Sequence variants of a nanobody designed against 2-hydroxychromene-2-carboxylate isomerase

The starting design is a 119-residue nanobody that lays its three CDRs and part of its framework against a mostly helical surface of the target, 2-hydroxychromene-2-carboxylate isomerase from Alphaproteobacteria. All structures and outcomes here are computed, and none rests on a binding measurement.

Target sequence: MRKTIDYFFSPASGFTYLGHQALMSLAAEAGAMVRFHPMDIRKVYAEMGTTHPLEQCEARQSYRIEDQRRWARLRGLRMPPNPAHHPVDVRLPCRVILATGRLGLDQDAVTLACLRGVWAEGRNISDPGDLGEALRQIDLPAYDILHEAESEDVRDEADAVTQSAIEAEIFGSPTYVVDGERFWGQDRIEFMREKLLKAAA

Starting nanobody: EVQLVESGGGLVQPGGSLTLSCAASGFSVSKASVAWYRQAPGKKRELVAGILPTGNIFYMDSVKGRFTISRDNAKNSVYLQMNSLRAEDTAVYYCATYTRRGRTSNAVWGQGTLVTVSS

In silico complex, binder last:
Amino acid sequence: MRKTIDYFFSPASGFTYLGHQALMSLAAEAGAMVRFHPMDIRKVYAEMGTTHPLEQCEARQSYRIEDQRRWARLRGLRMPPNPAHHPVDVRLPCRVILATGRLGLDQDAVTLACLRGVWAEGRNISDPGDLGEALRQIDLPAYDILHEAESEDVRDEADAVTQSAIEAEIFGSPTYVVDGERFWGQDRIEFMREKLLKAAA
Amino acid sequence: EVQLVESGGGLVQPGGSLTLSCAASGFSVSKASVAWYRQAPGKKRELVAGILPTGNIFYMDSVKGRFTISRDNAKNSVYLQMNSLRAEDTAVYYCATYTRRGRTSNAVWGQGTLVTVSS
């Protein structure tokens, strides 16, 4: 039986960026389906009582940067410090990822373009021009996607996705869910790997 | 019936300015997305700028800071103000909008207006 990984994430999350390709590689290896749940992380933090990363003490914030740097090295990813546009309002890129799915287009590629845009390319993914340029560079129909992202259906779906994350007791990004078991953080992918590969065997 | 008519093209010197117009009929520009595209000889048609249904405006990198899109609801028209024009801006410029038929979106295009940037 094919397993599903429910992928709850903010399109602007640094650890989501660091783990995205590892997640997609694991899904391919295990023959698992990935469902994309881009969520409004600020609303999730507020509803779940999670301390926003930028409101943590200075020692924790500096450690987070240190930890992101070593994970970027391990994964061979470009992640310069001090992204020009972070934090940002993620509601537009969340809708863009959902619109991509509704149009039958590649949600993996668009999610990676958002994450890489923030952390490697200095993009403002809350700006439709900057996001549209990122979509064009991966050969996707930027105008079609941006137009669909404005629809009432996509706005309603985006709200429903954030609400479902809260109801599933998601409290941070990224969170992967398989058979109701939560794996919070890209550094938990190896535990999910063990679960998925045992099931595939 | 949805129609778009572009106008305002012409010959202009490098560094010059030009304003293109996209006159719409059969729909209200205040409730629709309208985008500008261009096609240079021997190249694919490329997205330039647009106005989304919420009124949000976007510009692609090649024109950002030089072009300004606007709309005039009273004239049911969209404009592209092009400043600091360069030879590589030479192209036929088209405006486009989407219509929906059931669950399918179709792009409607104007006839195009030629812009030539040459000394």

Numbering is sequential along each chain and follows no antibody scheme. Binder residues S33, A35, Y37, L47, F58 and Y98 gather around target Y143. In CDR2, L52, P53 and T54 meet target E150, while framework M60 lies against target G132, E133 and R136, and R100 of CDR3 forms a salt bridge with target E148. Each design is made from and compared with the baseline, the best design so far.

The first design changes F to N at position 58 and Y to M at position 98. F58 rests on target P128, G129 and Y143; Y98 contacts target Y143 and H147 and hydrogen-bonds to D144. Predicted binding is far weaker. No reliable pose emerges, and the loss of two aromatic rings beside Y143 is a plausible cause.

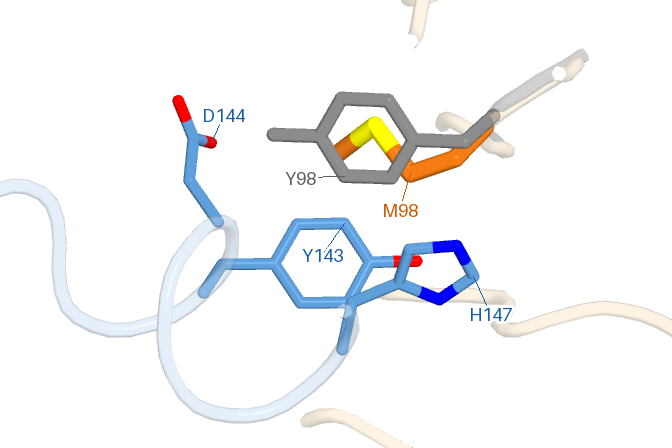
Y to M at position 98, laid onto the baseline pose, with the old side chain gray, the new one orange and target Y143, D144 and H147 blue. Dashes in these pictures mark polar contacts in a single prediction; the text counts only contacts that most of the models share.

Next come L to V at position 52 and A to S at position 96. L52 lies against target L146 and E150, whereas A96 only grazes target Y143. The calculation strongly disfavors the pair. The binder cannot be placed with confidence; valine may be too short to cover L146, although the serine could also contribute.

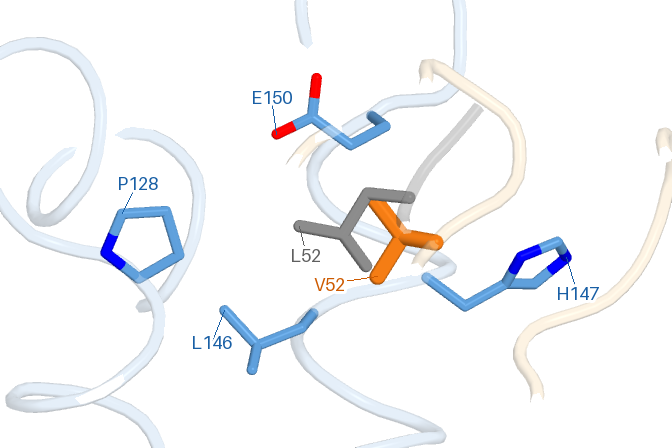
L to V at position 52, with target P128, L146, H147 and E150.

Another design combines T to S at position 54 with F to L at position 58. T54 packs against and hydrogen-bonds to target E150, and F58 covers target P128, G129 and Y143. The combination is predicted to impair binding. S54 keeps the hydrogen bonds and L58 trades G129 for target L146, but binder S33 and Y37 no longer pack against Y143, suggesting a looser fit around that ring.

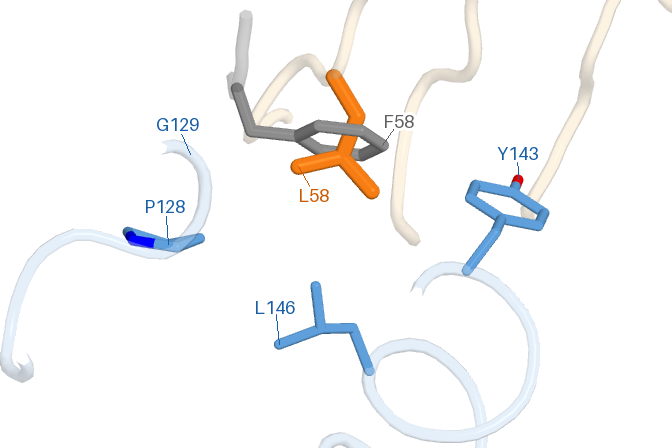
F to L at position 58, with target P128, G129, Y143 and L146.

Changing A to Y at position 35 and L to H at position 52 alters one contact with target Y143 and another with target L146 and E150. By the model, this design is much less likely to bind. It has no dependable pose. Tyrosine may crowd Y143, and polar histidine may suit L146 poorly.

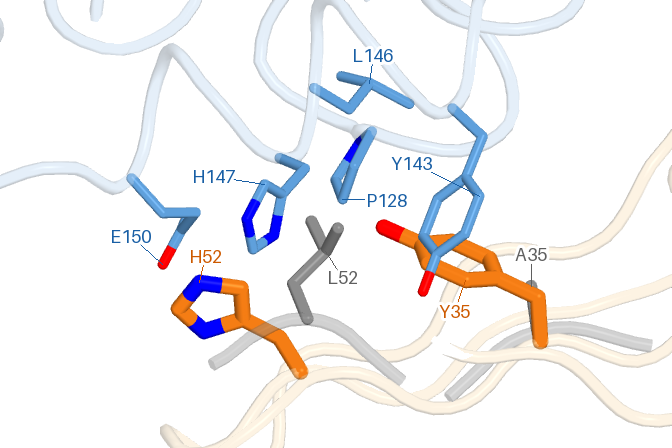
A to Y at position 35 and L to H at position 52, laid onto the baseline pose, with target P128, Y143, L146, H147 and E150.

V to P at position 34 and T to D at position 97 replace two residues that only brush target Y143. Together they are predicted to be damaging. P34 remains marginal and D97 makes no steady contact, while binder S33 and Y37 lose contacts with Y143. The effect is probably indirect, since proline and aspartate both tend to unsettle beta strands.

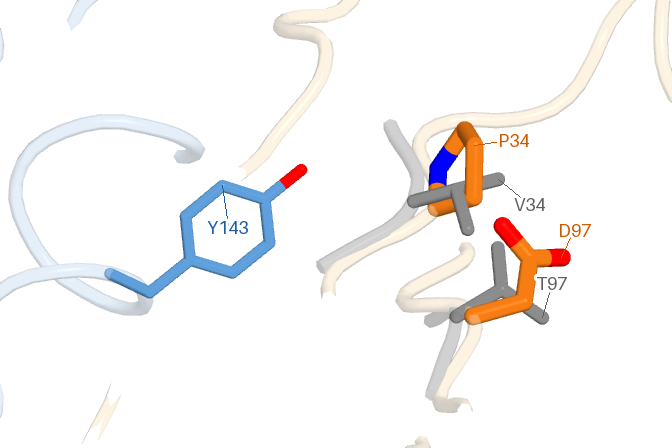
V to P at position 34 and T to D at position 97, with target Y143.

The following design carries L to W at position 52 and F to Y at position 58, where the old side chains meet target L146 and E150, and P128, G129 and Y143, respectively. Predicted binding is much weaker. With no trustworthy pose to inspect, one can only infer that the bulky indole, the added hydroxyl or both fit badly.

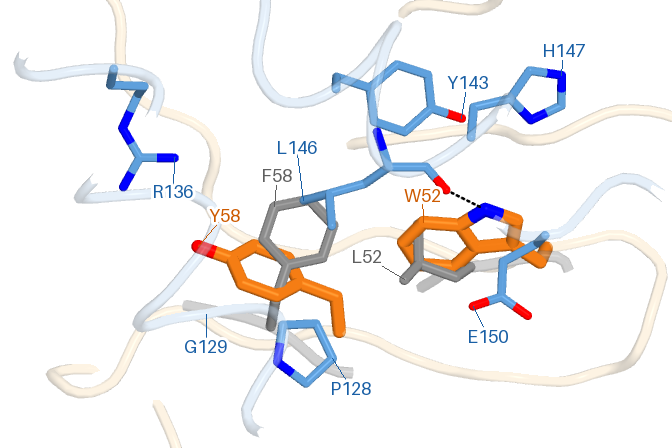
L to W at position 52 and F to Y at position 58, with target P128, Y143, L146 and E150 among the residues drawn.

Still on the starting sequence, P to N at position 53 is paired with Y to H at position 98. P53 touches target E150, and Y98 spans target Y143, D144 and H147. The calculation favors this design, which becomes the baseline. H98 retains packing on Y143 and H147 and the hydrogen bond to D144, while N53 scarcely reaches E150. Binder S33 and T54 lose hydrogen bonds, so the contacts do not explain the gain.

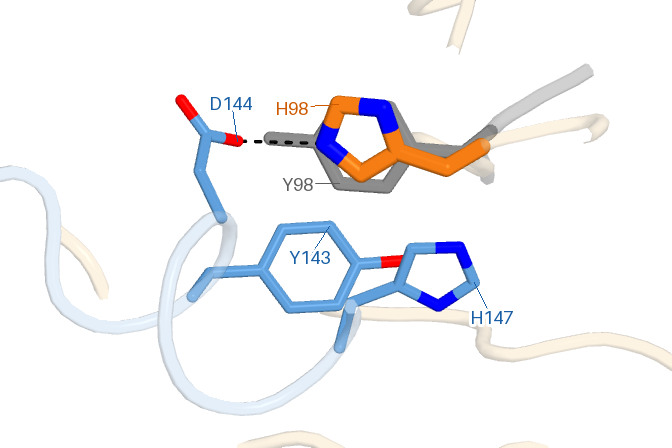
Y to H at position 98, with target Y143, D144 and H147.

A single change, T to W at position 54, replaces a residue that rests on and hydrogen-bonds to target E150. It is predicted to be severely damaging. The model settles on no clear pose, perhaps because the large ring cannot fit beside E150.

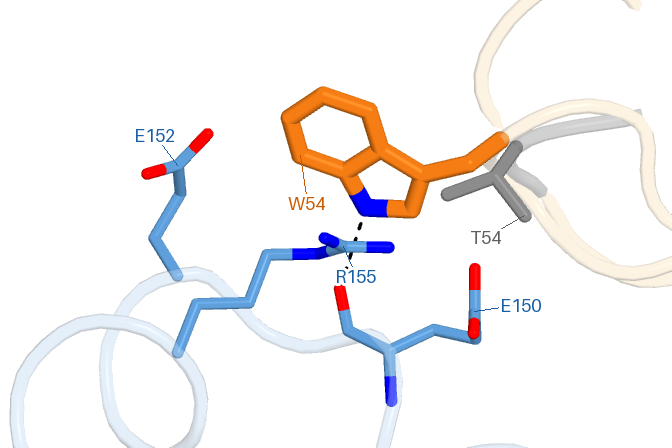
T to W at position 54, with target E150, E152 and R155.

The same partner of target E150 is then changed from T to K at position 54. Predicted binding is weaker. Although lysine could in principle pair with the glutamate, it leaves E150 and lies against target R155, where like charges probably repel.

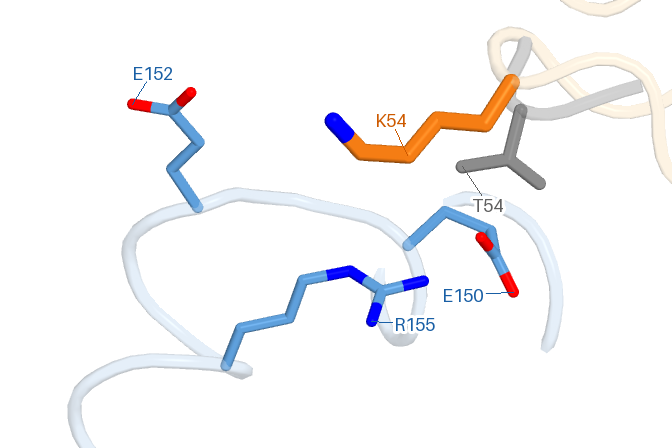
T to K at position 54, with target E150, E152 and R155.

H to M at position 98 replaces the ring that contacts target Y143 and H147 and hydrogen-bonds to D144. The change is predicted to be tolerated, with about equal binding, and the baseline keeps H98. Methionine preserves the packing without the hydrogen bond, so that bond appears dispensable. This hints that N58 was the greater problem in the first design, though the backgrounds differ.

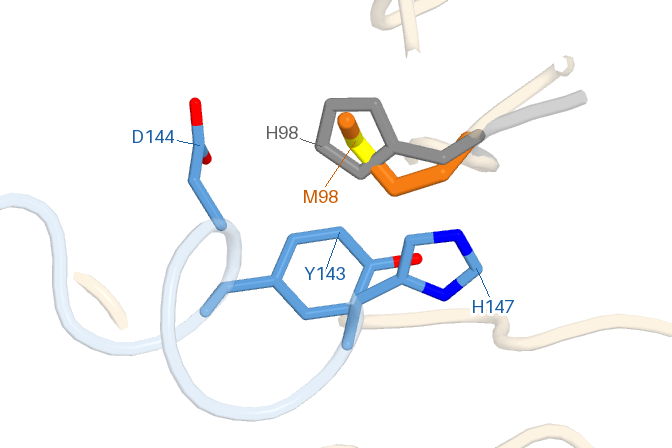
H to M at position 98, with target Y143, D144 and H147.

V to I at position 34 and N to S at position 56 involve residues that only skim target Y143 and E150, respectively. The pair is predicted to improve binding, and both changes are carried forward. I34 still just reaches Y143, and S56 lightly touches target P128; such faint contacts leave the benefit unexplained.

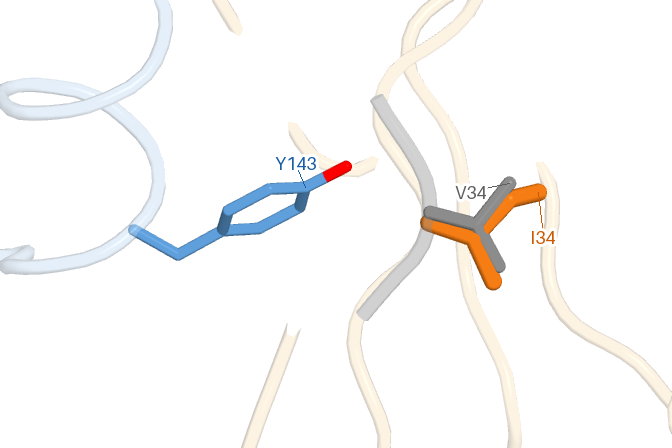
V to I at position 34, with target Y143.

The next design joins F to L at position 58 with A to D at position 96. In this baseline F58 sits on target P128, Y143 and L146, and A96 grazes Y143. The result is strongly disfavored by the calculation. The binder adopts a different pose, with D96 salt-bridged to target R136 and L58 against target Y143, L146 and H147. The new charge pair apparently cannot compensate for losing the original arrangement.

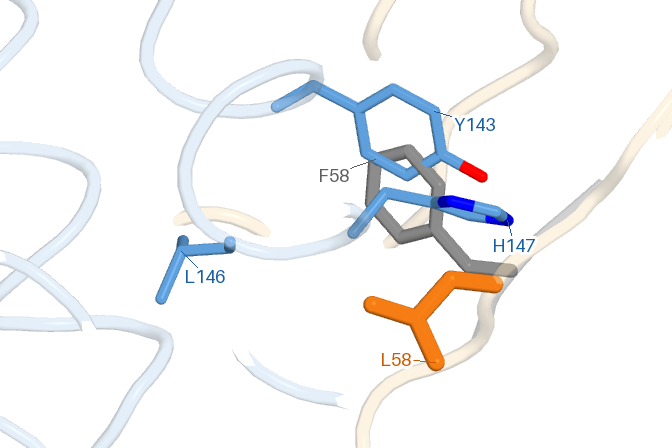
F to L at position 58, with the old binder laid onto the new pose beside target Y143, L146 and H147.

S to L at position 105 alters a CDR3 residue that has no lasting contact with the target. It is predicted to be advantageous and enters the baseline. Leucine packs against target L103, D144 and H147, probably helping by burying more nonpolar surface. Elsewhere, binder I34 gains a backbone hydrogen bond to target Y143 and R100 regains its salt bridge to target E148, while T54 loses its hydrogen bond to target E150.

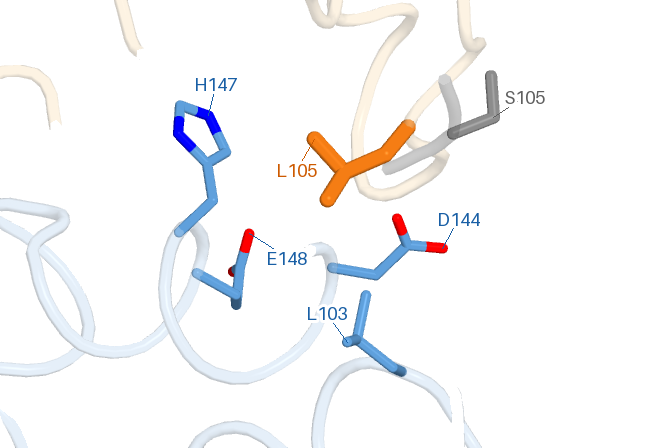
S to L at position 105, with target L103, D144, H147 and E148.

S to D at position 33 is then combined with R to Q at position 100. S33 packs and hydrogen-bonds with target Y143 and H147, and R100 pairs with target E148. The model finds this design far less likely to bind. D33 loses the backbone hydrogen bond to Y143, and Q100 hardly reaches E148. Both changes make the binder more negative near the acidic target D144 and E148, which may explain the result.

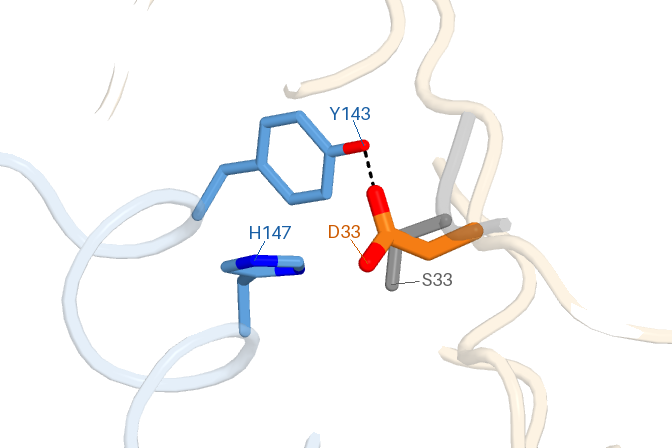
S to D at position 33, with target Y143 and H147.

N to P at position 53 and T to S at position 54 both concern target E150, which N53 brushes and T54 rests against. Predicted binding is stronger, and both changes are kept. The restored proline packs on E150, and S54 makes backbone and side-chain hydrogen bonds to it, while contacts around target Y143 rearrange. Proline may steady the loop so that serine can bond, but their contributions are not separated.

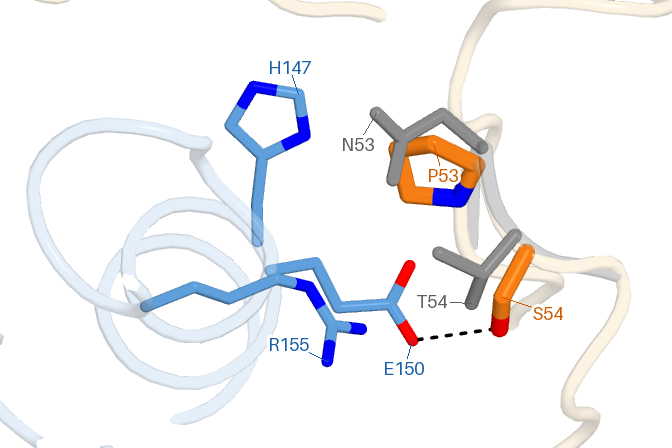
N to P at position 53 and T to S at position 54, with target H147, E150 and R155.

I to Y at position 34 accompanies H to K at position 98. I34 lightly touches target Y143, and H98 contacts target Y143 and H147 and hydrogen-bonds to D144. Predicted binding is essentially unchanged, so the baseline stands. Y34 makes a backbone hydrogen bond to Y143, and K98 keeps the packing and forms a salt bridge with D144. The cost of desolvating and ordering lysine may offset these gains.

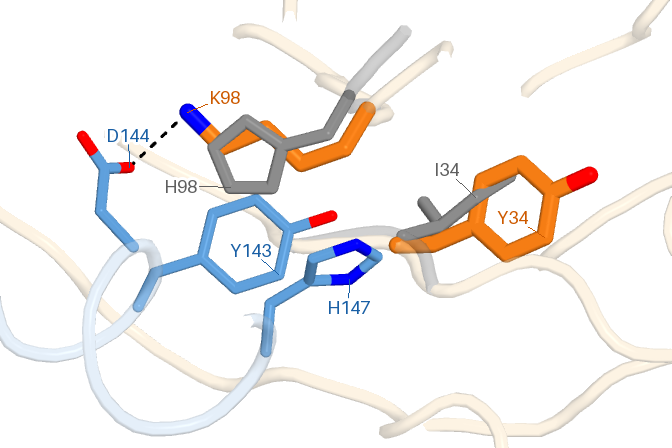
I to Y at position 34 and H to K at position 98, with target Y143, D144 and H147.

The best design overall differs from the start in having I34, S54, S56, H98 and L105. Its interface is modelled with confidence, and its predicted binding is far stronger than that of the starting design.

Final nanobody: EVQLVESGGGLVQPGGSLTLSCAASGFSVSKASIAWYRQAPGKKRELVAGILPSGSIFYMDSVKGRFTISRDNAKNSVYLQMNSLRAEDTAVYYCATHTRRGRTLNAVWGQGTLVTVSS

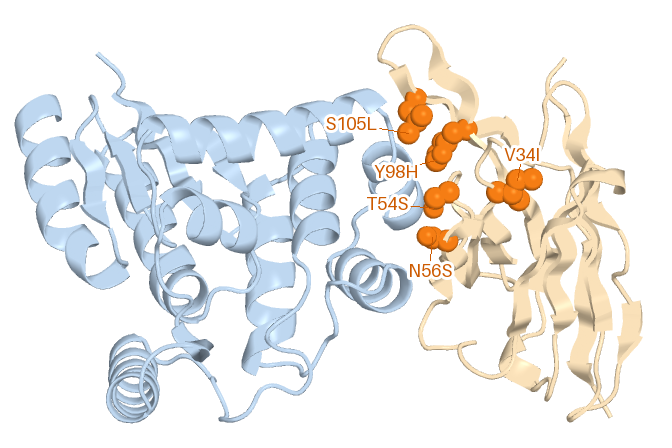
The final complex, with the target pale blue, the binder pale orange and side chains that differ from the start as orange spheres.

The predictions favor a binder that encloses target Y143 with small residues at 33 and 35 and the larger Y37, L47 and F58, and that covers target L146 with L52. Every design altering 33, 35, 52 or 58 is disfavored, although each carries two changes. Target E150 is best served by proline at 53 together with a small hydroxyl side chain at 54. In CDR3, the model favors leucine at 105 against target L103, D144 and H147, and a side chain at 98 that packs on Y143 and H147, whether histidine, methionine or lysine. Keeping R100 opposite target E148 also appears useful. The calculations argue against bulk or positive charge at 54 and, from paired changes only, against proline at 34 and aspartate at 33, 96 or 97.